The binder covers a surface of haloacid dehalogenase from Thermodesulfobacteriota where helices meet loops and hydrophobic side chains lie among charged ones. It is a 64-residue minibinder with three helices. All structures and binding outcomes here are computed predictions, not measurements.

Target sequence: MRIEPSAIGFDIDGVVADTTEAFIRILNKKYGISGITAADIVEFDVCQCLNIEPEIVEGTFAALLTDPVAAEMRPLPGAVSVLQRLGRQAPLTFITARPLRRPIADWLSHVLGRGTFQNSNLIAMGDHDGKARHIRKAGLNYFVDDRYETCVELETKEDITPLVFTQPWNKGRHQLQSVSSWLEIAQLCHL

Starting binder: MTRKDQMVSAFTEFLQEWDEKGGPYESFKALLKAFQKEKGFKLDEDDEEELQEVYRAVILRAFQ

In silico complex, binder last:
Amino acid sequence: MRIEPSAIGFDIDGVVADTTEAFIRILNKKYGISGITAADIVEFDVCQCLNIEPEIVEGTFAALLTDPVAAEMRPLPGAVSVLQRLGRQAPLTFITARPLRRPIADWLSHVLGRGTFQNSNLIAMGDHDGKARHIRKAGLNYFVDDRYETCVELETKEDITPLVFTQPWNKGRHQLQSVSSWLEIAQLCHL
Amino acid sequence: MTRKDQMVSAFTEFLQEWDEKGGPYESFKALLKAFQKEKGFKLDEDDEEELQEVYRAVILRAFQ
Repeated sequence: MRIEPSAIGFDIDGVVADTTEAFIRILNKKYGISGITAADIVEFDVCQCLNIEPEIVEGTFAALLTDPVAAEMRPLPGAVSVLQRLGRQAPLTFITARPLRRPIADWLSHVLGRGTFQNSNLIAMGDHDGKARHIRKAGLNYFVDDRYETCVELETKEDITPLVFTQPWNKGRHQLQSVSSWLEIAQLCHL
Repeated sequence: MTRKDQMVSAFTEFLQEWDEKGGPYESFKALLKAFQKEKGFKLDEDDEEELQEVYRAVILRAFQ
């Protein structure tokens, strides 16, 4: 299978961004909570799998949503390199459930570089519903997302092929096509 | 459409406008004061509690 660089779009958290790593690090640094690993986060909604006060979870996510650059959120391994190579062939498209466009746009520009990000499309939807509409409007046929419920919904669309980015919270919970790394994305795009 | 529905709708719109113009994200209370000033809502304690839940839903939506 070969995916044209112009035909694929990406979620951000759990696909481009190692949001889980940043969340765990802030829990420790700001709230003194230790002993949590990425493997412990087996639900997309962390309140369902971690015994942490909701106010602490809220405060940690607020830092990641409002200023991910200052929070030192890191890209997943290989994401920057592969995205820069894809961006040289076609404008990148990012579609996210994040409600705040500017903070995540600043973060993408920071990690990808202004040259790569400047020509990219970014849609901050503010909810998980309706990604299919944005995928179609952008002319995409493939979309990479770590939320398996989103990918299940996208699979019902004949013109969209979701690719689940494998994470602890989706592993073993679906039968959809998946990728486990940015190397696999690069291979599918024949980079 | 009730007054509370109008308030919640206006607050949601305010958050989007605030983000677009580069408004700071310092705290919920700071955002609430800016909302009251720009949209002209007078808020009682019950209103503030309801808007805090809306704010939490907006902030956490990406991770739920």

Each candidate is compared with the parent sequence, the best design up to that point.

Is the candidate with Gln16Lys and Tyr25Arg a predicted improvement or regression in binding?

Result: A regression. In the parent, Gln16 on helix 1 has no stable target contact, while loop residue Tyr25 rests against target Thr66, Leu100 and Pro103. The candidate cannot be placed reliably on the target, so its contacts offer no explanation.

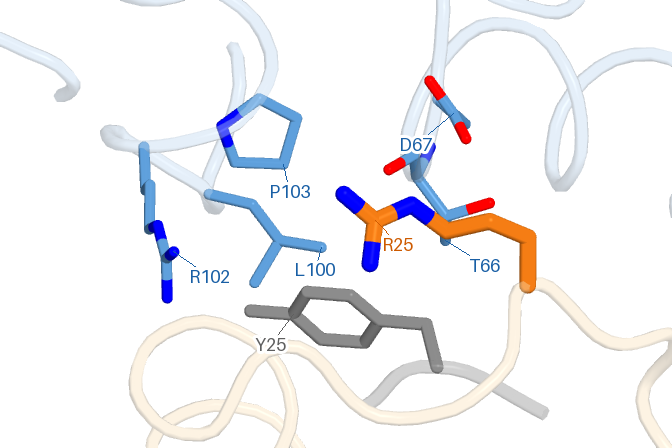
Tyr25Arg near target Thr66, Leu100 and Pro103, with the old side chain gray, the new one orange and target residues blue. Only one of the repeated predictions is pictured each time, with dashes for its possible hydrogen bonds; the text goes by what most predictions agree on, which may be fewer bonds.

Would adopting Ile59Met and Leu60Met improve predicted binding?

Result: Yes, and this becomes the parent sequence. On helix 3, Met59 keeps target Leu65 and trades target Ala62 for Leu100, while Met60 retains leucine's partners, target Glu58 and Phe61. Binder Arg61 gains a salt bridge to target Asp127. Flexible methionines may help the helix settle, though neither is tested alone.

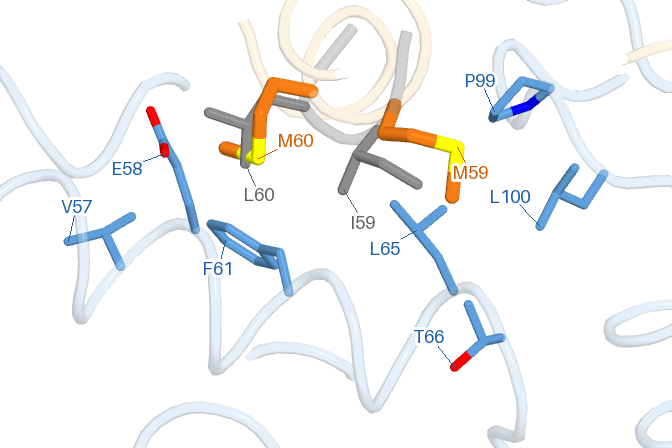
Ile59Met and Leu60Met beside target Glu58, Phe61, Leu65 and Leu100.

Do Phe28Ile and Leu43Ala confer better predicted recognition of the target?

Result: Yes, far better, and both are carried forward. On helix 2, Phe28 has no lasting contact, whereas Ile28 meets target Leu65 and Thr66. The binder shifts, bringing its Thr12 against target Gly126 and its Leu15 and Gln16 against target Pro99. This added packing plausibly explains the gain. Binder loop position 43 has no steady partner either way, but could contribute indirectly.

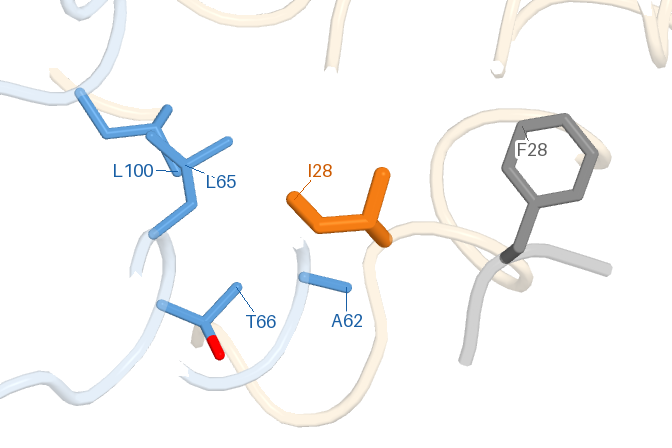
Phe28Ile near target Leu65 and Thr66, with the old binder laid onto the new pose.

Assume Gln16Lys and Ile28Val are introduced. Is binding predicted to drop?

Result: Yes. The parent's Gln16 touches target Pro99 and hydrogen-bonds to the backbone of target Ala124 and Met125. Neither Lys16 nor Val28 holds a contact, and the binder moves, losing its Thr12 and Leu15 packing too. The shorter valine may anchor the pose less well.

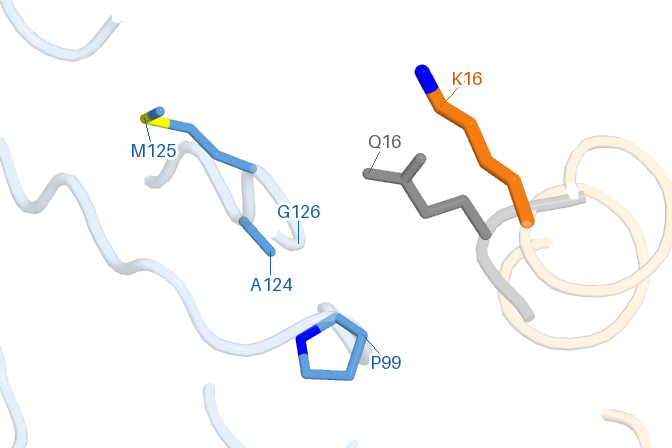
Gln16Lys beside target Pro99, Ala124 and Met125.

If you tried Ile28Val and Gln64Pro, what outcome would you anticipate?

Result: A predicted decline. Val28 touches target Ala62 instead of Leu65 and Thr66. At the binder's tip, Pro64 keeps target Phe44 and adds Trp169, but lacks glutamine's hydrogen bond to target His128. A backbone hydrogen bond between binder Ala62 and target Arg98 also disappears. Either change could be responsible.

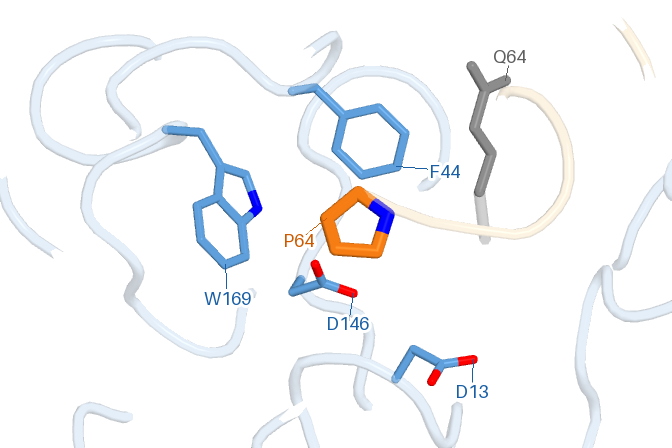
Gln64Pro near target Phe44 and Trp169, with the old binder laid onto the new pose.

Is Gln16Lys alone an improvement or a regression?

Result: Neither; predicted binding is on par, and the parent stays. Lysine still reaches target Pro99 and the Met125 backbone, apparently standing in for glutamine, although binder Arg61 loses target Gly126 and Asp127. This suggests that the earlier paired decline involves Ile28Val.

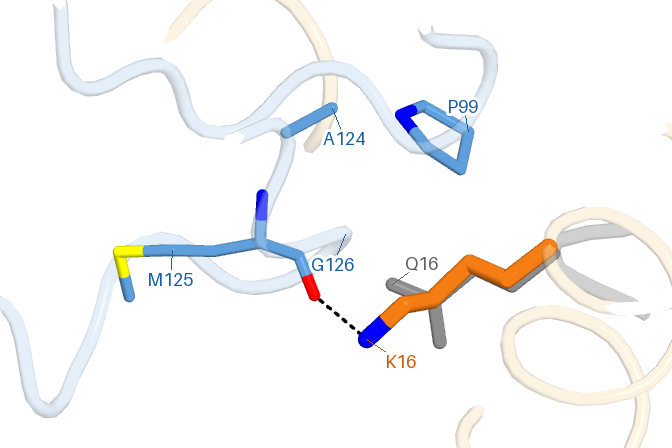
Gln16Lys with target Pro99, Ala124, Met125 and Gly126.

Would swapping the parent for the Gln16Tyr and Tyr25Phe candidate improve binding?

Result: No, a large setback is predicted. Tyr16 only grazes target Pro99 and Ala124, without glutamine's bonds to the backbone. Phe25 preserves packing against target Leu100, Arg102 and Pro103 but, lacking a hydroxyl, loses the hydrogen bond to Arg102. Both polar losses may matter.

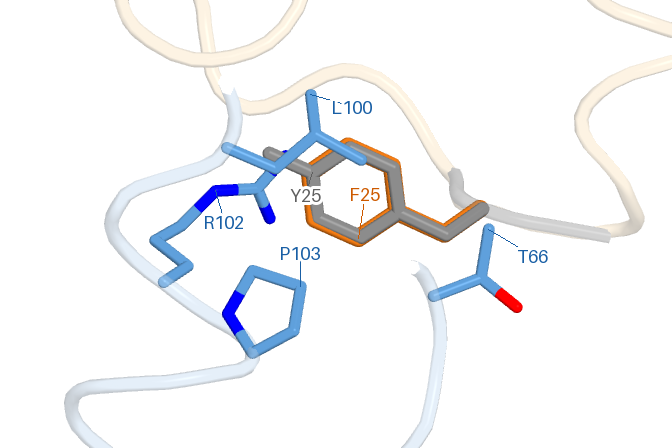
Tyr25Phe beside target Leu100, Arg102 and Pro103.

Does Gln64Glu confer improved recognition?

Result: No; predicted recognition is about the same, and the change is not kept. Similar in shape to glutamine, glutamate retains target Phe44 and the His128 hydrogen bond, and adds contacts with target Arg147 and Lys131. Binder Arg61 loses its bond to target Gly126, perhaps offsetting these gains.

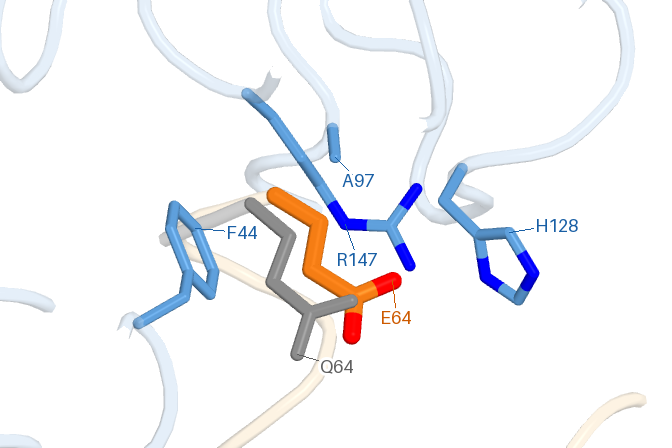
Gln64Glu among target Phe44, His128 and Arg147.

Assume Ile28Arg and Arg61Phe are introduced. Is binding predicted to drop?

Result: No, it stays level, and the parent is retained. Arg28 exchanges isoleucine's packing for a salt bridge to target Glu58. Binder Phe61 gives up the salt bridge to target Asp127 but still lies along that loop, its backbone bonding to target His128. Gains and losses may cancel.

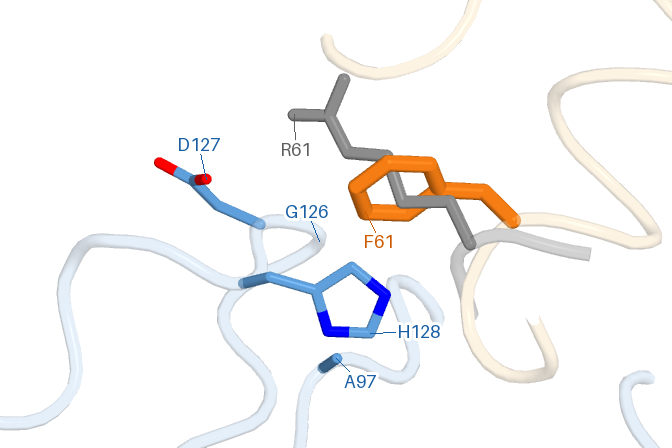
Arg61Phe beside target Gly126, Asp127 and His128.

What would you anticipate from Gln52Ser?

Result: A decline in predicted binding. Gln52 on helix 3 merely brushes target Glu58, and serine makes no stable contact. Yet the binder shifts, and helix 1 loses its packing against target Pro99 and Gly126. The local contacts do not explain that movement.

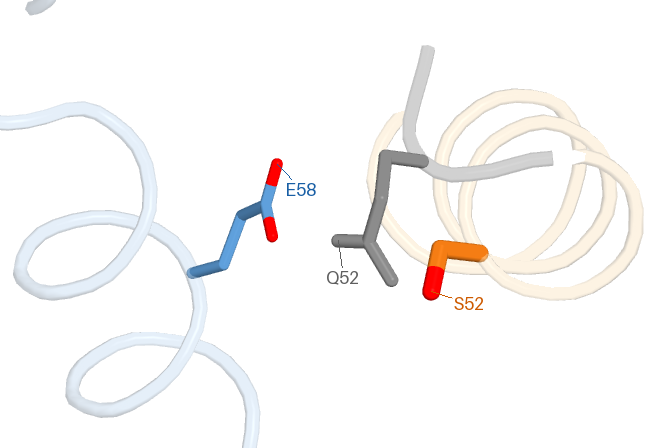
Gln52Ser near target Glu58.

In terms of binding, is Ala62Glu an improvement or a regression?

Result: A large predicted regression. Binder Ala62, late in helix 3, touches target Leu65 and shares a backbone hydrogen bond with target Arg98. Glutamate loses both interactions and presses against target Asp13, Ala97 and Arg98. Repulsion from the negatively charged Asp13 is a likely cause.

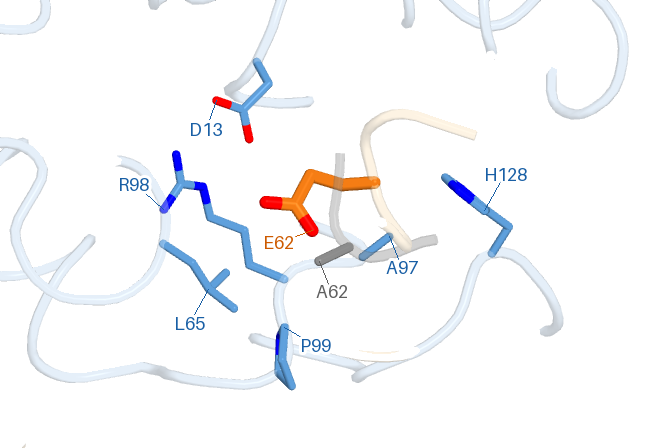
Ala62Glu among target Asp13, Ala97 and Arg98.

Would adopting Tyr25Trp and Phe63Trp improve the binder?

Result: No, a setback is predicted. Trp25 keeps target Leu100 and Pro103 but loses Arg102. Binder Phe63 occupies a pocket lined by target Asp13, Thr19, Phe61, Leu64, Leu65 and Arg98; tryptophan keeps these and adds Phe44. Binder Leu15 and Arg61 lose contacts, suggesting that the larger rings disturb the fit elsewhere.

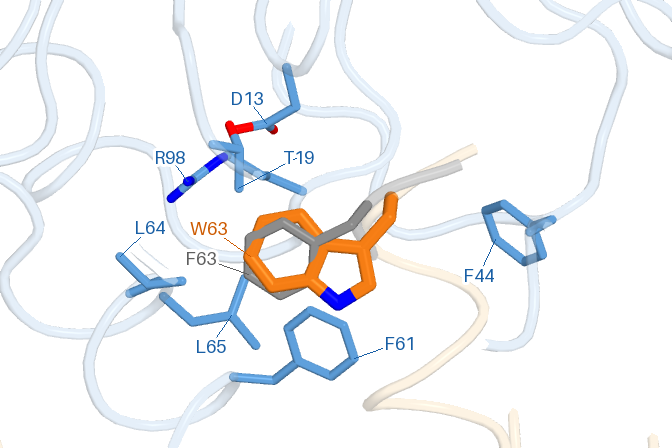
Phe63Trp among target Thr19, Phe44, Phe61 and Leu65.

Do Met60Gln and Arg61Ile improve recognition?

Result: No; predicted recognition is essentially unaffected, so the parent stands. Gln60 replaces packing against target Phe61 with a hydrogen bond to target Asp45. Ile61 still touches target Asp127 and His128, without arginine's polar bonds. Both positions appear tolerant.

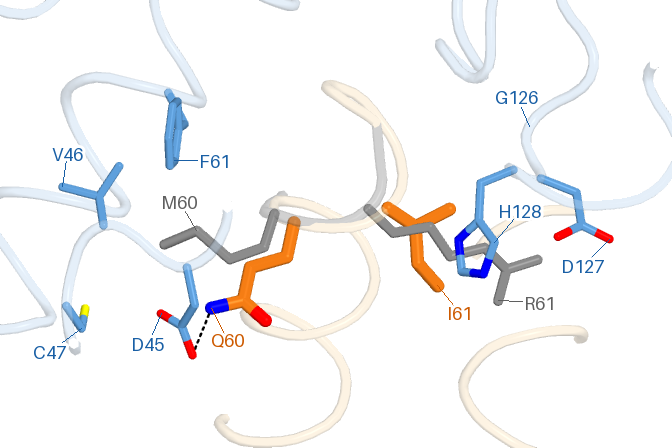
Met60Gln and Arg61Ile near target Asp45, Phe61, Asp127 and His128.

Suppose Phe63Ser and Gln64Glu are introduced. Is binding predicted to drop?

Result: Yes, sharply. Of the pocket that phenylalanine fills, Ser63 reaches only target Phe61. Glu64 keeps the hydrogen bond to target His128 and forms a salt bridge with target Arg147. Since Gln64Glu alone is neutral, the emptied pocket is the probable cause.

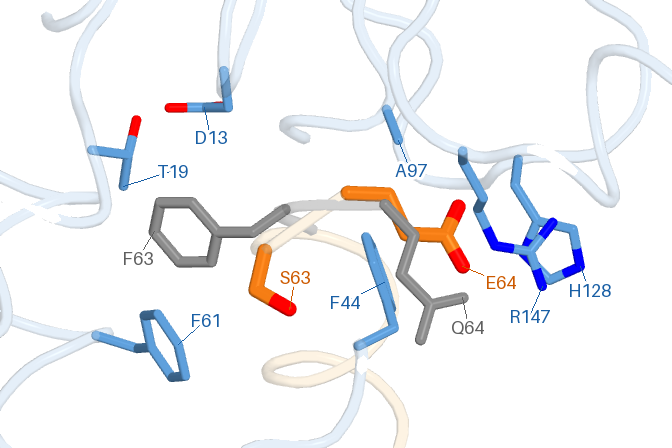
Phe63Ser and Gln64Glu with target Phe44, Phe61, His128 and Arg147.

If you tried Asp19Phe and Met59Trp, what would you expect?

Result: A steep predicted decline. The parent's Asp19, on helix 1, hydrogen-bonds to the backbone of target Arg101 and Arg102 and pairs with Arg102's charge. Its Met59 fits against target Phe61, Ala62 and Leu65. The candidate has no dependable modelled placement; lost polar bonds, added bulk or both could be responsible.

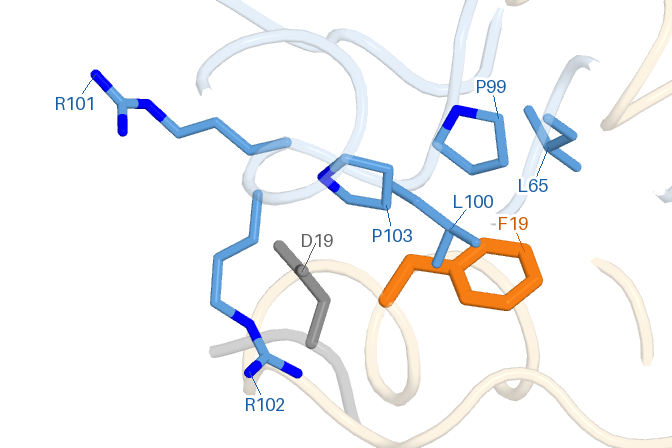
Asp19Phe near target Arg101 and Arg102, with the candidate laid onto the earlier design's pose.

Is the candidate with Tyr25Arg and Met60Leu an improvement or a regression?

Result: A predicted improvement, and the new parent sequence. Arg25 replaces tyrosine's contacts with a salt bridge to target Asp106 and a hydrogen bond to the target Thr66 backbone. Leu60 touches target Asp45 instead of Phe61. Charge pairing may help, but Tyr25Arg also appears in the first, poorer candidate, so any benefit seems to depend on the surrounding sequence.

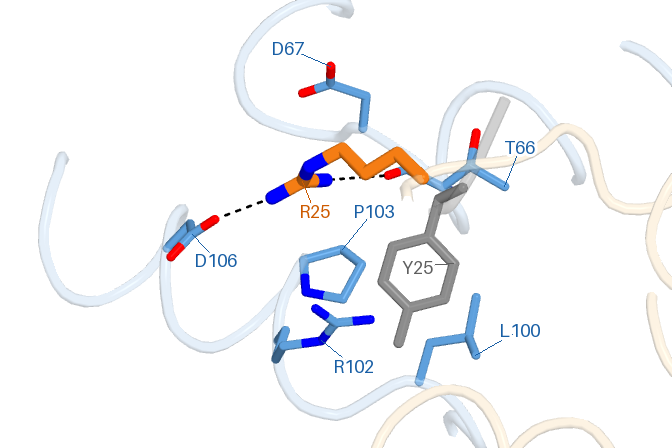
Tyr25Arg near target Thr66, Asp67 and Asp106.

Would swapping the parent for the Met59Ile candidate improve predicted binding?

Result: Yes, and the change is kept. Ile59 retains target Phe61 and Ala62 but releases Leu65, while binder Arg25 gains contact with target Asp67. The more compact side chain may suit the current pose, though the contacts do not settle why.

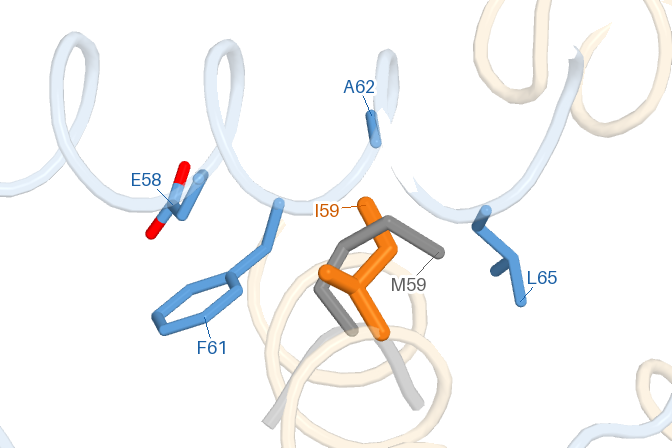
Met59Ile beside target Phe61, Ala62 and Leu65.

This last candidate is the best design overall: MTRKDQMVSAFTEFLQEWDEKGGPRESIKALLKAFQKEKGFKADEDDEEELQEVYRAVILRAFQ

It is predicted to bind far better than the starting binder. Positions 59 and 60 have returned to their original residues, leaving Tyr25Arg, Phe28Ile and Leu43Ala as the net changes.

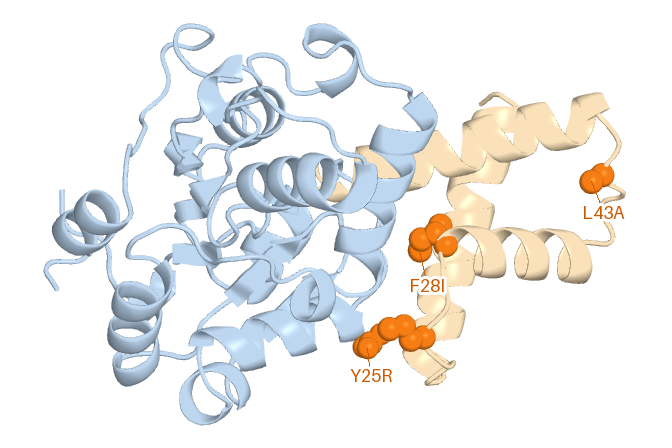
The final complex, with the target pale blue, the binder pale orange and side chains that differ from the start as orange spheres.

The predictions favor a binder with a closely fitted hydrophobic center: Phe63 in the pocket around target Phe61, Leu64 and Leu65, a small Ala62 beside it, and Ile28 and Ile59 against the same target helix. Around this center they favor matched polar groups, with Asp19 at target Arg101 and Arg102, glutamine or lysine at position 16 reaching the target Met125 backbone, and, in this sequence context, Arg25 near target Asp67 and Asp106. Binder positions 60 and 61 accept varied side chains, and position 64 accepts glutamate.

The predictions argue against a negative charge at binder position 62, a small polar residue at 63 and serine at 52. Less certainly, because they appear only in paired changes, they also disfavor valine at 28, proline at 64, aromatic rings at 16 or 19, phenylalanine at 25, and tryptophan at 25, 59 or 63.